# Fitting a minibinder to a DUF86 protein

How does a small protein cover a greasy patch bordered by negative charge? Hydrophobic side chains favor burial, while carboxylates give up their water reluctantly unless offered a polar partner. Our target, a DUF86 domain-containing protein from Verrucomicrobiota, presents both on one mostly helical surface.

Target sequence: MSRDKLYLRDILDSALLIQSHLAGLTQDSFQADIKTQDAVIRRFEIIGEAANRLSPEAQAAMPEVPWKLVRGMRNILAHDYDDVDLEEVWETAQHDLDGMIQVVGKFLTASAD

Starting minibinder, 63 residues: LGLAMQTMVLIQAAKRAKSPAERRRAVAAVKREAAYVERNADPGLPVVQSALRRLRKAIRRYQ

The predicted pose of the binder on its target:
């Protein structure tokens, strides 16, 4: 388990921050808000970095999370920000973060003692 | 879990393709994902409806 709890905490906290940044926005207002776009993209990159550092054992314990896709987030988003499709970033944040938060949060709670 | 993220990965690959061969492979992957989702996912879910719309849009744009 080495440092896995630290990395999982980073993932959880970053996912919650993305949701906080997007709270009350629409897709249209997000696409007009460069500061929020940068904050959200940075948090997805942190999630990808933390997932890359996560042990295979920790990833296998949470098979519901598509870890291969999560690990690839940094490369998708950091390659060239001019190419980033903001609709896709919005849709990912709206539909996939809740499941990841639930799974990682449950794992961290079960392991807390 | 991961349908929106998988959709994003596939669409970004098609958008970023640097050669006709790379674009054909990326569009083929988008087509496979759309067909899989059409056959296997619940069409009543907003995430499914949105993913299919975006996958189909990418096929039209990049093929």
């Amino acid at each position: 388990m080495s440092r896995d709890k630290l990395y999982l905490r980073d993932i959880l906290d970053s996912a919650l921050l993305i949701q906080s940044h997007l709270a009350g926005l629409t897709q249209d207002s997000f696409q007009a808000d460069i500061k929020t776009q940068d904050a959200v993209i940075r948090r997805f990159e942190i999630i990808g970095e933390a997932a890359n550092r996560l042990s295979p054992e920790a990833q296998a314990a949470m098979p519901e999370v598509p870890w291969k896709l999560v690990r690839g987030m940094r490369n998708i988003l950091a390659h060239d920000y001019d190419d980033v499709d903001l609709e896709e970033v919005w849709e990912t944040a709206q539909h996939d973060l809740d499941g990841m938060i639930q799974v990682v949060g449950k794992f961290l709670t079960a392991s807390a003692d | 879990l991961g349908l929106a993220m998988q959709t994003m990965v596939l669409i970004q690959a098609a958008k970023r393709a640097k050669s006709p061969a790379e674009r054909r492979r990326a569009v083929a992957a988008v087509k496979r994902e759309a067909a899989y989702v059409e056959r296997n996912a619940d069409p009543g879910l907003p995430v499914v409806q949105s993913a299919l719309r975006r996958l189909r849009k990418a096929i039209r744009r990049y093929q």

Every structure and binding verdict here comes from computation, with no experimental measurement behind it.

The binder's first helix lies across the target's L69, M73 and I76, while its third faces the target's E87, E88 and E91. All mutations are in the binder, and each design is compared with the parent sequence, meaning the best so far.

## 1. V9H

Problem: V9, on the first helix, touches target I76. Would swapping the parent sequence for the V9H design improve binding?

Solution: Yes, an improvement is predicted, and V9H carries forward. Histidine keeps that contact, reaches target L69 and G72, and hydrogen-bonds to the L69 backbone. Its longer reach and polar ring probably both help.

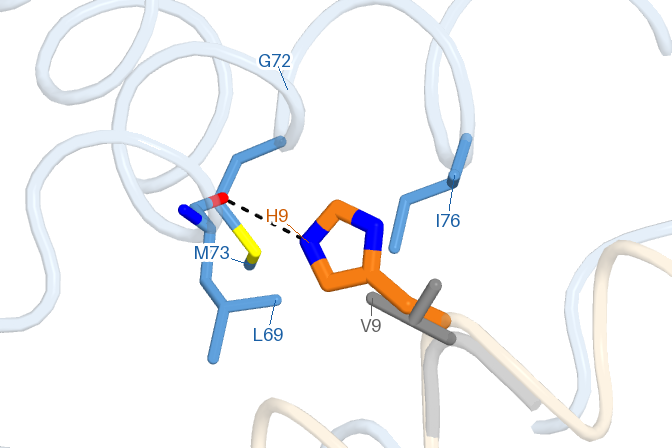
V9H beside target L69, G72, M73 and I76, with the old side chain gray, the new one orange and target residues blue. Only one of the repeated predictions is pictured each time, with dashes for its possible hydrogen bonds; the text follows the consensus of the predictions, so the two can differ.

## 2. V47E and R54Q

Problem: On the third helix, V47 rests against target H95, while R54 touches target E87 and forms salt bridges with E88 and E91. How do V47E and R54Q alter the interaction?

Solution: The predicted interaction is diminished, so the parent sequence stays. E47 still meets target H95, but Q54 makes no salt bridges. Both mutations make the binder more negative, which plausibly suits this acidic surface poorly.

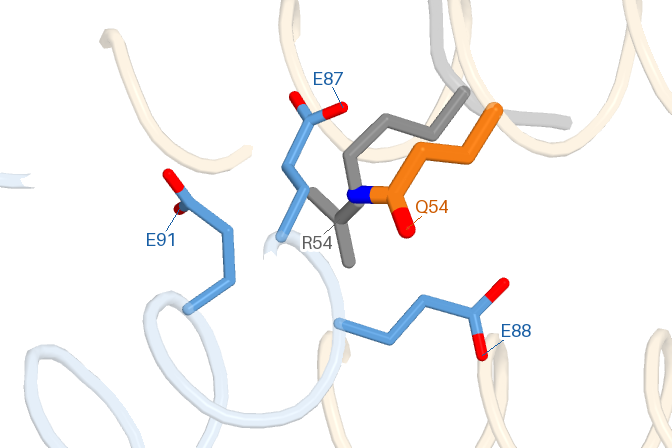
R54Q with target E87, E88 and E91.

## 3. V47T

Problem: V47 leans on target H95. Does V47T bring about stronger binding?

Solution: No, computed binding roughly matches the parent sequence, which is retained. Threonine has nearly valine's shape and keeps the contact, apparently gaining nothing from its hydroxyl.

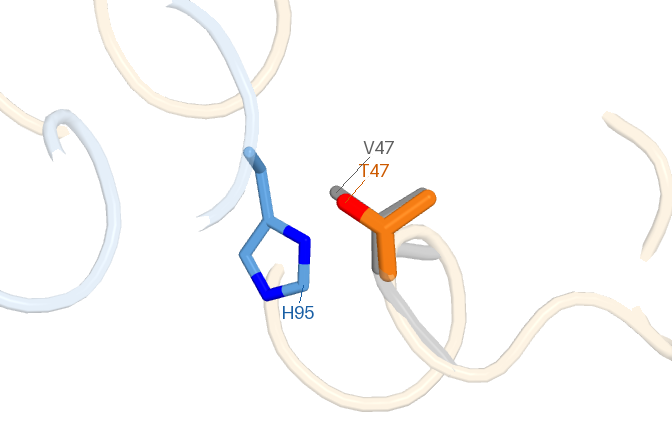
V47T next to target H95.

## 4. H9W and Q12H

Problem: H9 sits against target L69, G72 and I76, and Q12, a turn along, hydrogen-bonds to the target backbone at I76, D83 and D85. If we make H9W and Q12H, do we lose affinity?

Solution: Yes, predicted affinity falls sharply, and neither is kept. W9 loses its hold on target L69, while H12 trades the backbone bonds for one to target D80. Binder A4 also loses its hydrogen bonds, suggesting that the bulkier rings unseat the helix.

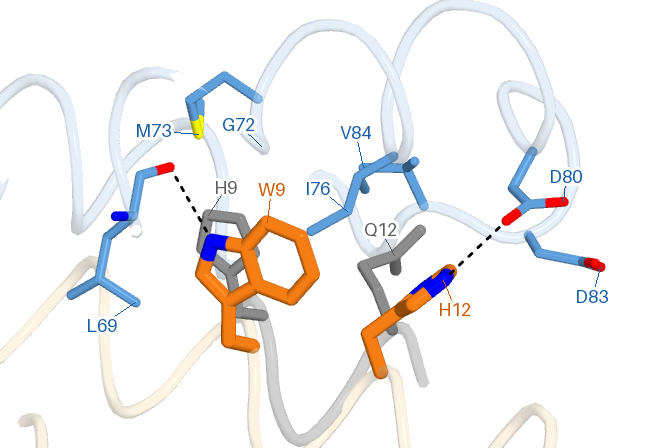
H9W and Q12H among target L69, G72, I76, D80 and D83.

## 5. Q12I and R54E

Problem: Q12 bonds to the target backbone, and R54 pairs with target E88 and E91. Would a design with Q12I and R54E improve on the parent sequence?

Solution: No, a large setback is predicted, and both are dropped. I12 touches target I76 and V84, but its side chain cannot hydrogen-bond. E54 puts negative charge near target D85, E87 and E88. Repulsion is a likely contributor, though neither mutation is tested alone.

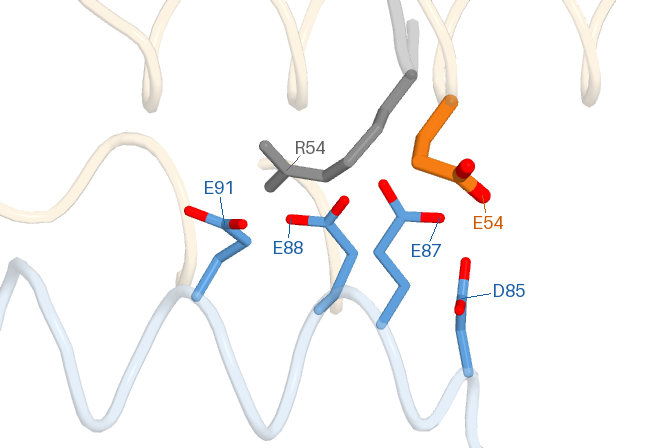
R54E facing target D85, E87, E88 and E91.

## 6. M8Y and S50R

Problem: M8, on the first helix, nestles among target M73, I76, E88, V89 and T92. S50, on the third, hydrogen-bonds to target E91. What do M8Y and S50R do to the interaction?

Solution: The modelled interaction is greatly diminished, and the parent sequence stands. The binder cannot be placed reliably, so its new contacts are unknown. A rigid ring may not fit where methionine bends, but the arginine could also be responsible.

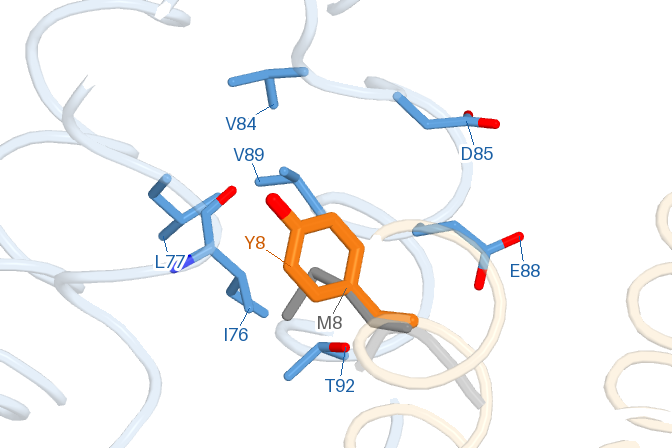
M8Y laid onto the parent sequence's pose, near target I76, L77, E88, V89 and T92.

## 7. M5R and R53L

Problem: M5, early in the first helix, contacts target L69, V70, M73, T92 and D96. R53, on the third, forms a salt bridge with target E87. Do M5R and R53L strengthen binding?

Solution: No, predicted binding weakens severely, and both are discarded. No trustworthy arrangement emerges. Putting a charge into largely hydrophobic surroundings and removing a salt bridge could each be costly.

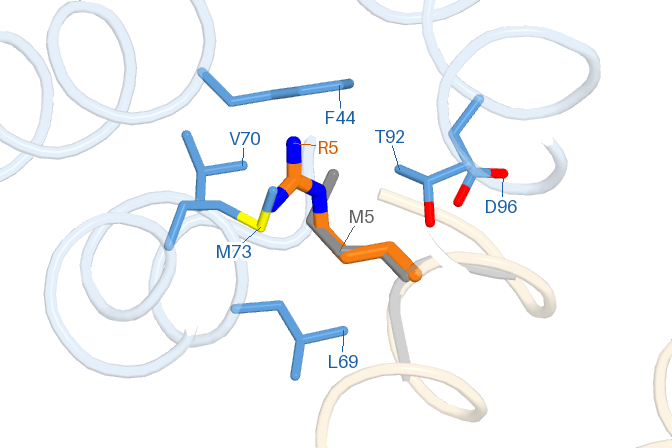
M5R overlaid on the parent sequence's pose, with target L69, V70, M73, T92 and D96.

## 8. R53I and R54L

Problem: R53 and R54 together pair with target E87, E88 and E91. If we make R53I and R54L, does affinity suffer?

Solution: Yes, computed affinity drops steeply, so the parent sequence remains. I53 finds no lasting partner, and L54 touches only target E88. Hydrocarbon side chains cannot replace the salt bridges, which probably explains the loss.

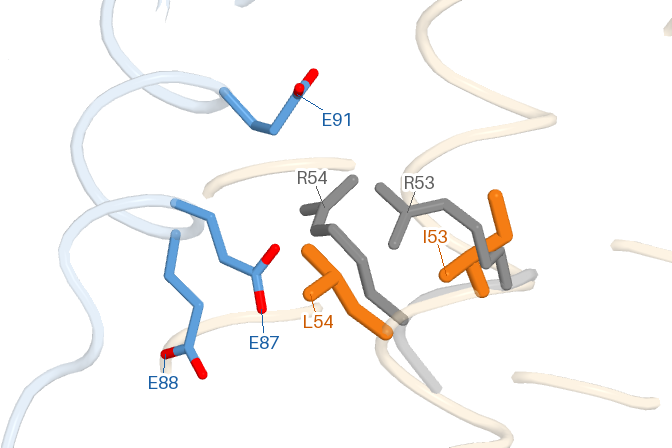
R53I and R54L opposite target E87, E88 and E91.

## 9. M5Y

Problem: M5 tucks against target L69, V70 and M73. Would the M5Y design be an improvement on the parent sequence?

Solution: No, it is a major predicted setback and is set aside. The complex has no dependable geometry. Since this mutation comes alone, position 5 itself appears sensitive, perhaps because the space suits a flexible chain better than a broad ring with a polar tip.

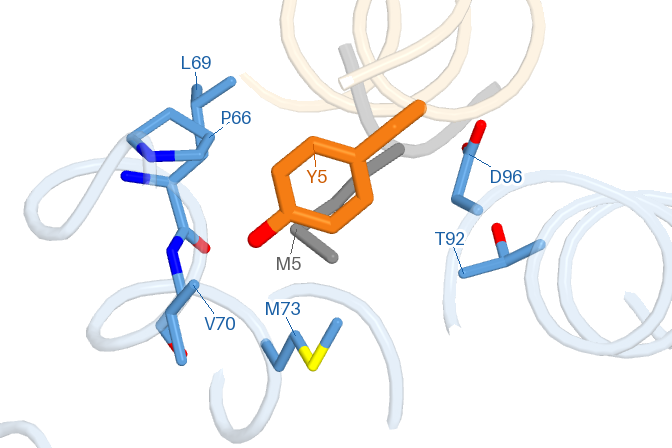
M5Y amid target P66, L69, V70, M73, T92 and D96.

## 10. I11V and R16Q

Problem: On the first helix, I11 touches target E88, while R16 forms a salt bridge with target D83 and bonds to the backbone of N75 and I76. How do I11V and R16Q change the interaction?

Solution: The predicted interaction is enhanced, and both join the parent sequence. V11 still touches target E88, and Q16 hydrogen-bonds to the target backbone at I76 and D83. A compact amide may fit here better than arginine, although the smaller valine could also contribute.

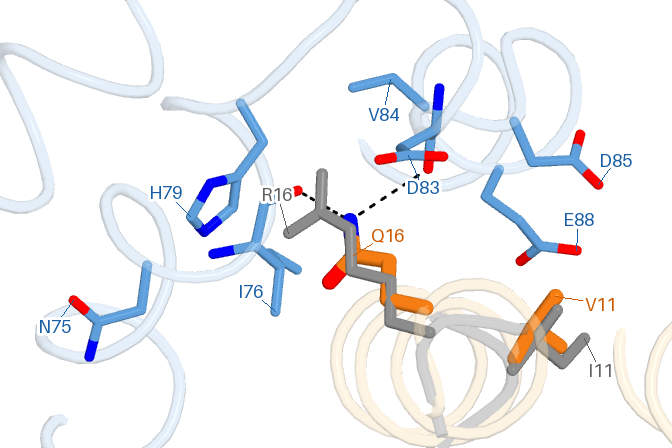
I11V and R16Q with target N75, I76, H79, D83 and E88.

## 11. G2Y and K15R

Problem: G2, in the opening loop, bonds through its backbone to target D96. K15, on the first helix, touches target D83 and V84. Do G2Y and K15R bring about tighter binding?

Solution: No, modelled binding is about level, and neither is adopted. R15 adds a salt bridge to target D85 and bonds to the backbone of D82 and D83. Y2 meets target P66 but loses the D96 bond, and binder L1 sheds contacts. Gains and losses may cancel.

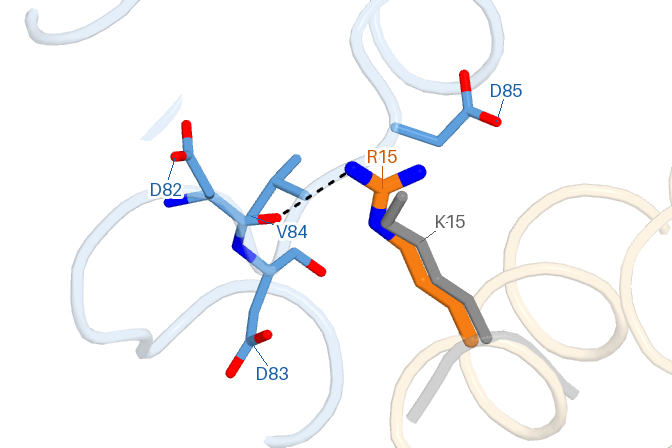
K15R beside target D82, D83, V84 and D85.

## 12. A4R

Problem: A4, near the start of the first helix, makes backbone hydrogen bonds with target T92 and D96. If we make A4R, do we lose affinity?

Solution: Yes, expected affinity falls a long way, and alanine stays. No convincing placement of the binder is found. Despite the acids nearby, arginine probably lacks room where the two chains approach so closely.

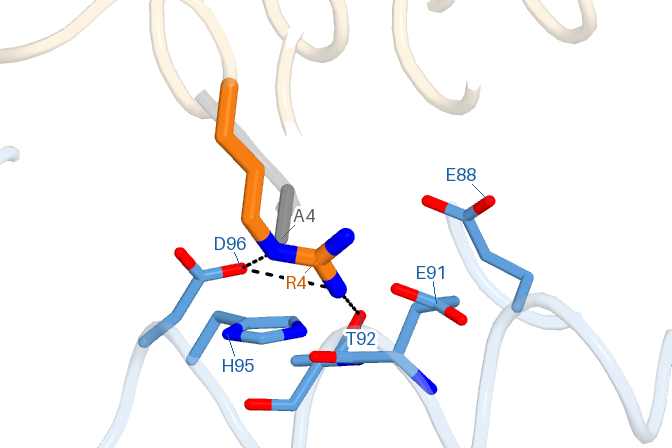
A4R among target E88, E91, T92, H95 and D96.

## 13. T7V and Q12M

Problem: On the first helix, T7 grazes target E88, while Q12 touches target I76 and V84 and bonds to the backbone of D83 and D85. Would switching to T7V and Q12M improve our binder?

Solution: Yes, the prediction improves, and both carry forward. V7 remains marginal to the interface, while M12 lies against target I76, V84 and D85 without those hydrogen bonds. Hydrophobic packing may compensate, but the contacts do not reveal which mutation supplies the gain.

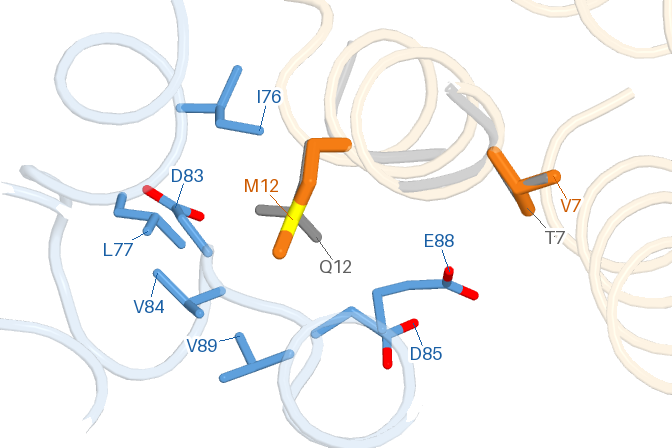
T7V and Q12M with target I76, D83, V84, D85 and E88.

## 14. M12K and R54Y

Problem: M12 covers target I76, V84 and D85, and R54 forms a salt bridge with target E88. How do M12K and R54Y affect the interaction?

Solution: The computed interaction is much diminished, and both are rejected. The binding geometry is too uncertain to read. Lysine may bring charge into a greasy spot, while tyrosine cannot replace arginine's ion pair.

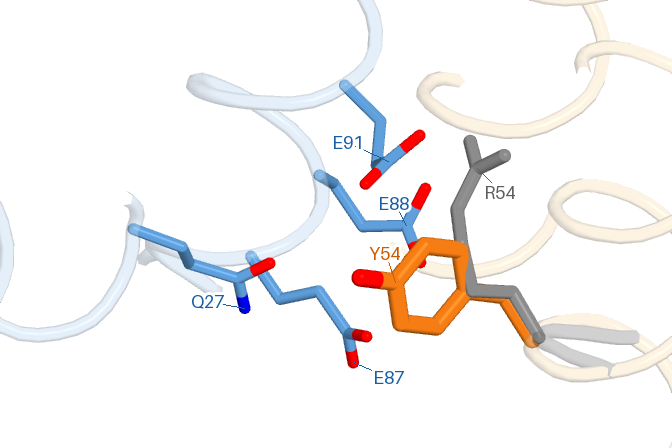
R54Y superimposed on the parent sequence's pose, near target Q27, E87, E88 and E91.

## 15. K15R

Problem: K15 now bonds to the backbone of target D82 and touches D83, V84 and D85. Does K15R alone produce stronger binding?

Solution: No, predicted binding is about the same, so lysine stays. Arginine preserves those contacts and adds a salt bridge to target D85. The cost of taking both charges partly out of water may offset their attraction.

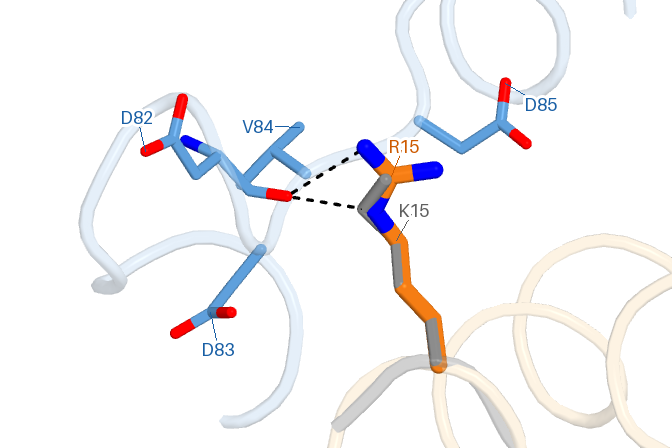
K15R alongside target D82, D83, V84 and D85.

## 16. L1M and M12Q

Problem: L1, at the binder's tip, touches target E64 and G99, and M12 meets target I76, V84 and D85. If we make L1M and M12Q, do we give up affinity?

Solution: No, predicted affinity is roughly kept, and the parent sequence is unchanged. M1 also reaches target V65, P66 and M100. Q12 restores bonds to the target backbone, while binder Q16 loses its bond to target H79. Position 12 seems to accept either chemistry, though L1M could mask a difference.

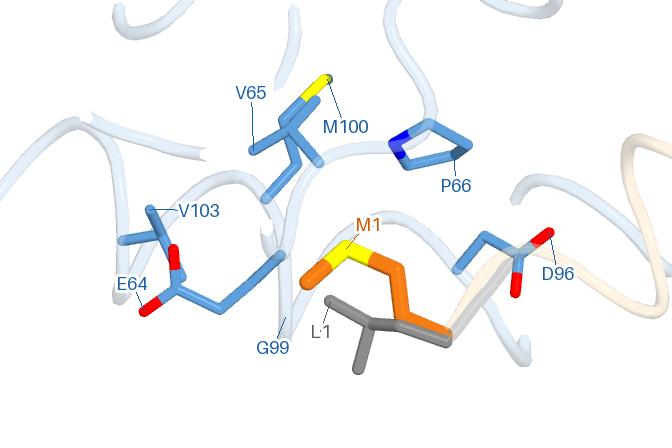
L1M with target E64, V65, P66, G99 and M100.

## 17. Q6M

Problem: Q6, on the first helix, rests on target L69. Would trading the parent sequence for the Q6M design improve binding?

Solution: No, the predicted change is lateral and is not kept. Methionine touches the same leucine and finds no further partner, so its greasier chain apparently adds little.

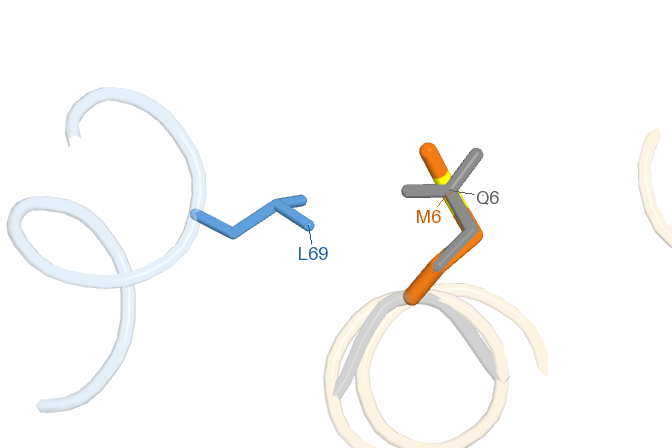
Q6M next to target L69.

## 18. Q6T

Problem: Q6 has target L69 as its only partner. How does Q6T alter the interaction?

Solution: It leaves the modelled interaction essentially unaltered, and glutamine stays. The shorter threonine only brushes target L69, suggesting that this contact contributes little.

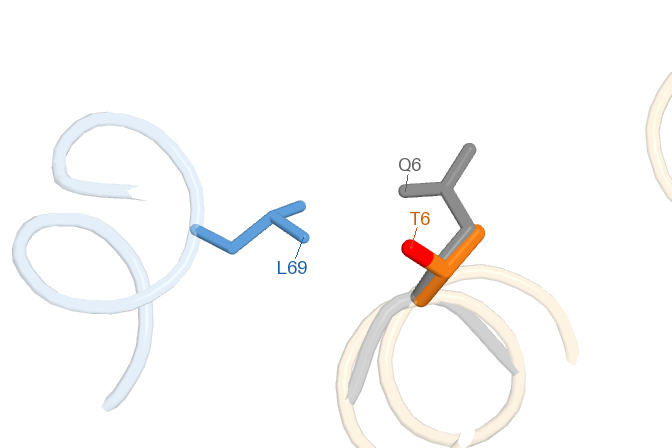
Q6T beside target L69.

## What this target wants

The best design overall carries T7V, V9H, I11V, Q12M and R16Q. It is predicted to bind far better than the start, with a confidently modelled interface.

Final sequence: LGLAMQVMHLVMAAKQAKSPAERRRAVAAVKREAAYVERNADPGLPVVQSALRRLRKAIRRYQ

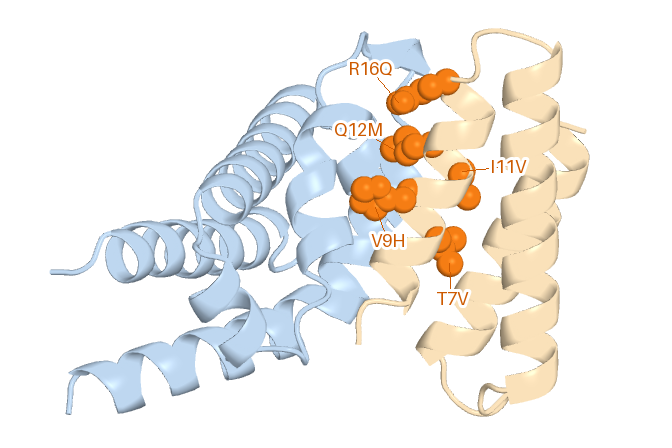
The whole final complex, with the target pale blue, the binder pale orange and side chains that differ from the start as orange spheres.

The predictions favor a first helix with a small residue at position 4 and flexible, hydrophobic methionines at 5 and 8, around target M73 and T92. Histidine at binder position 9 adds packing and a hydrogen bond. Further along, they favor methionine or glutamine at 12, lysine or arginine at 15, and glutamine at 16, tested only alongside valine at 11. On the third helix, they favor arginines at 53 and 54, facing the target's glutamates. Binder positions 6 and 47 tolerate the single mutations tried.

The clearest things to avoid are arginine at binder position 4 and tyrosine at 5. From paired mutations, and so less certainly, the predictions also disfavor charge at 5 or 12, large aromatic rings at 8 or 9, and stripping positive charge from the third helix.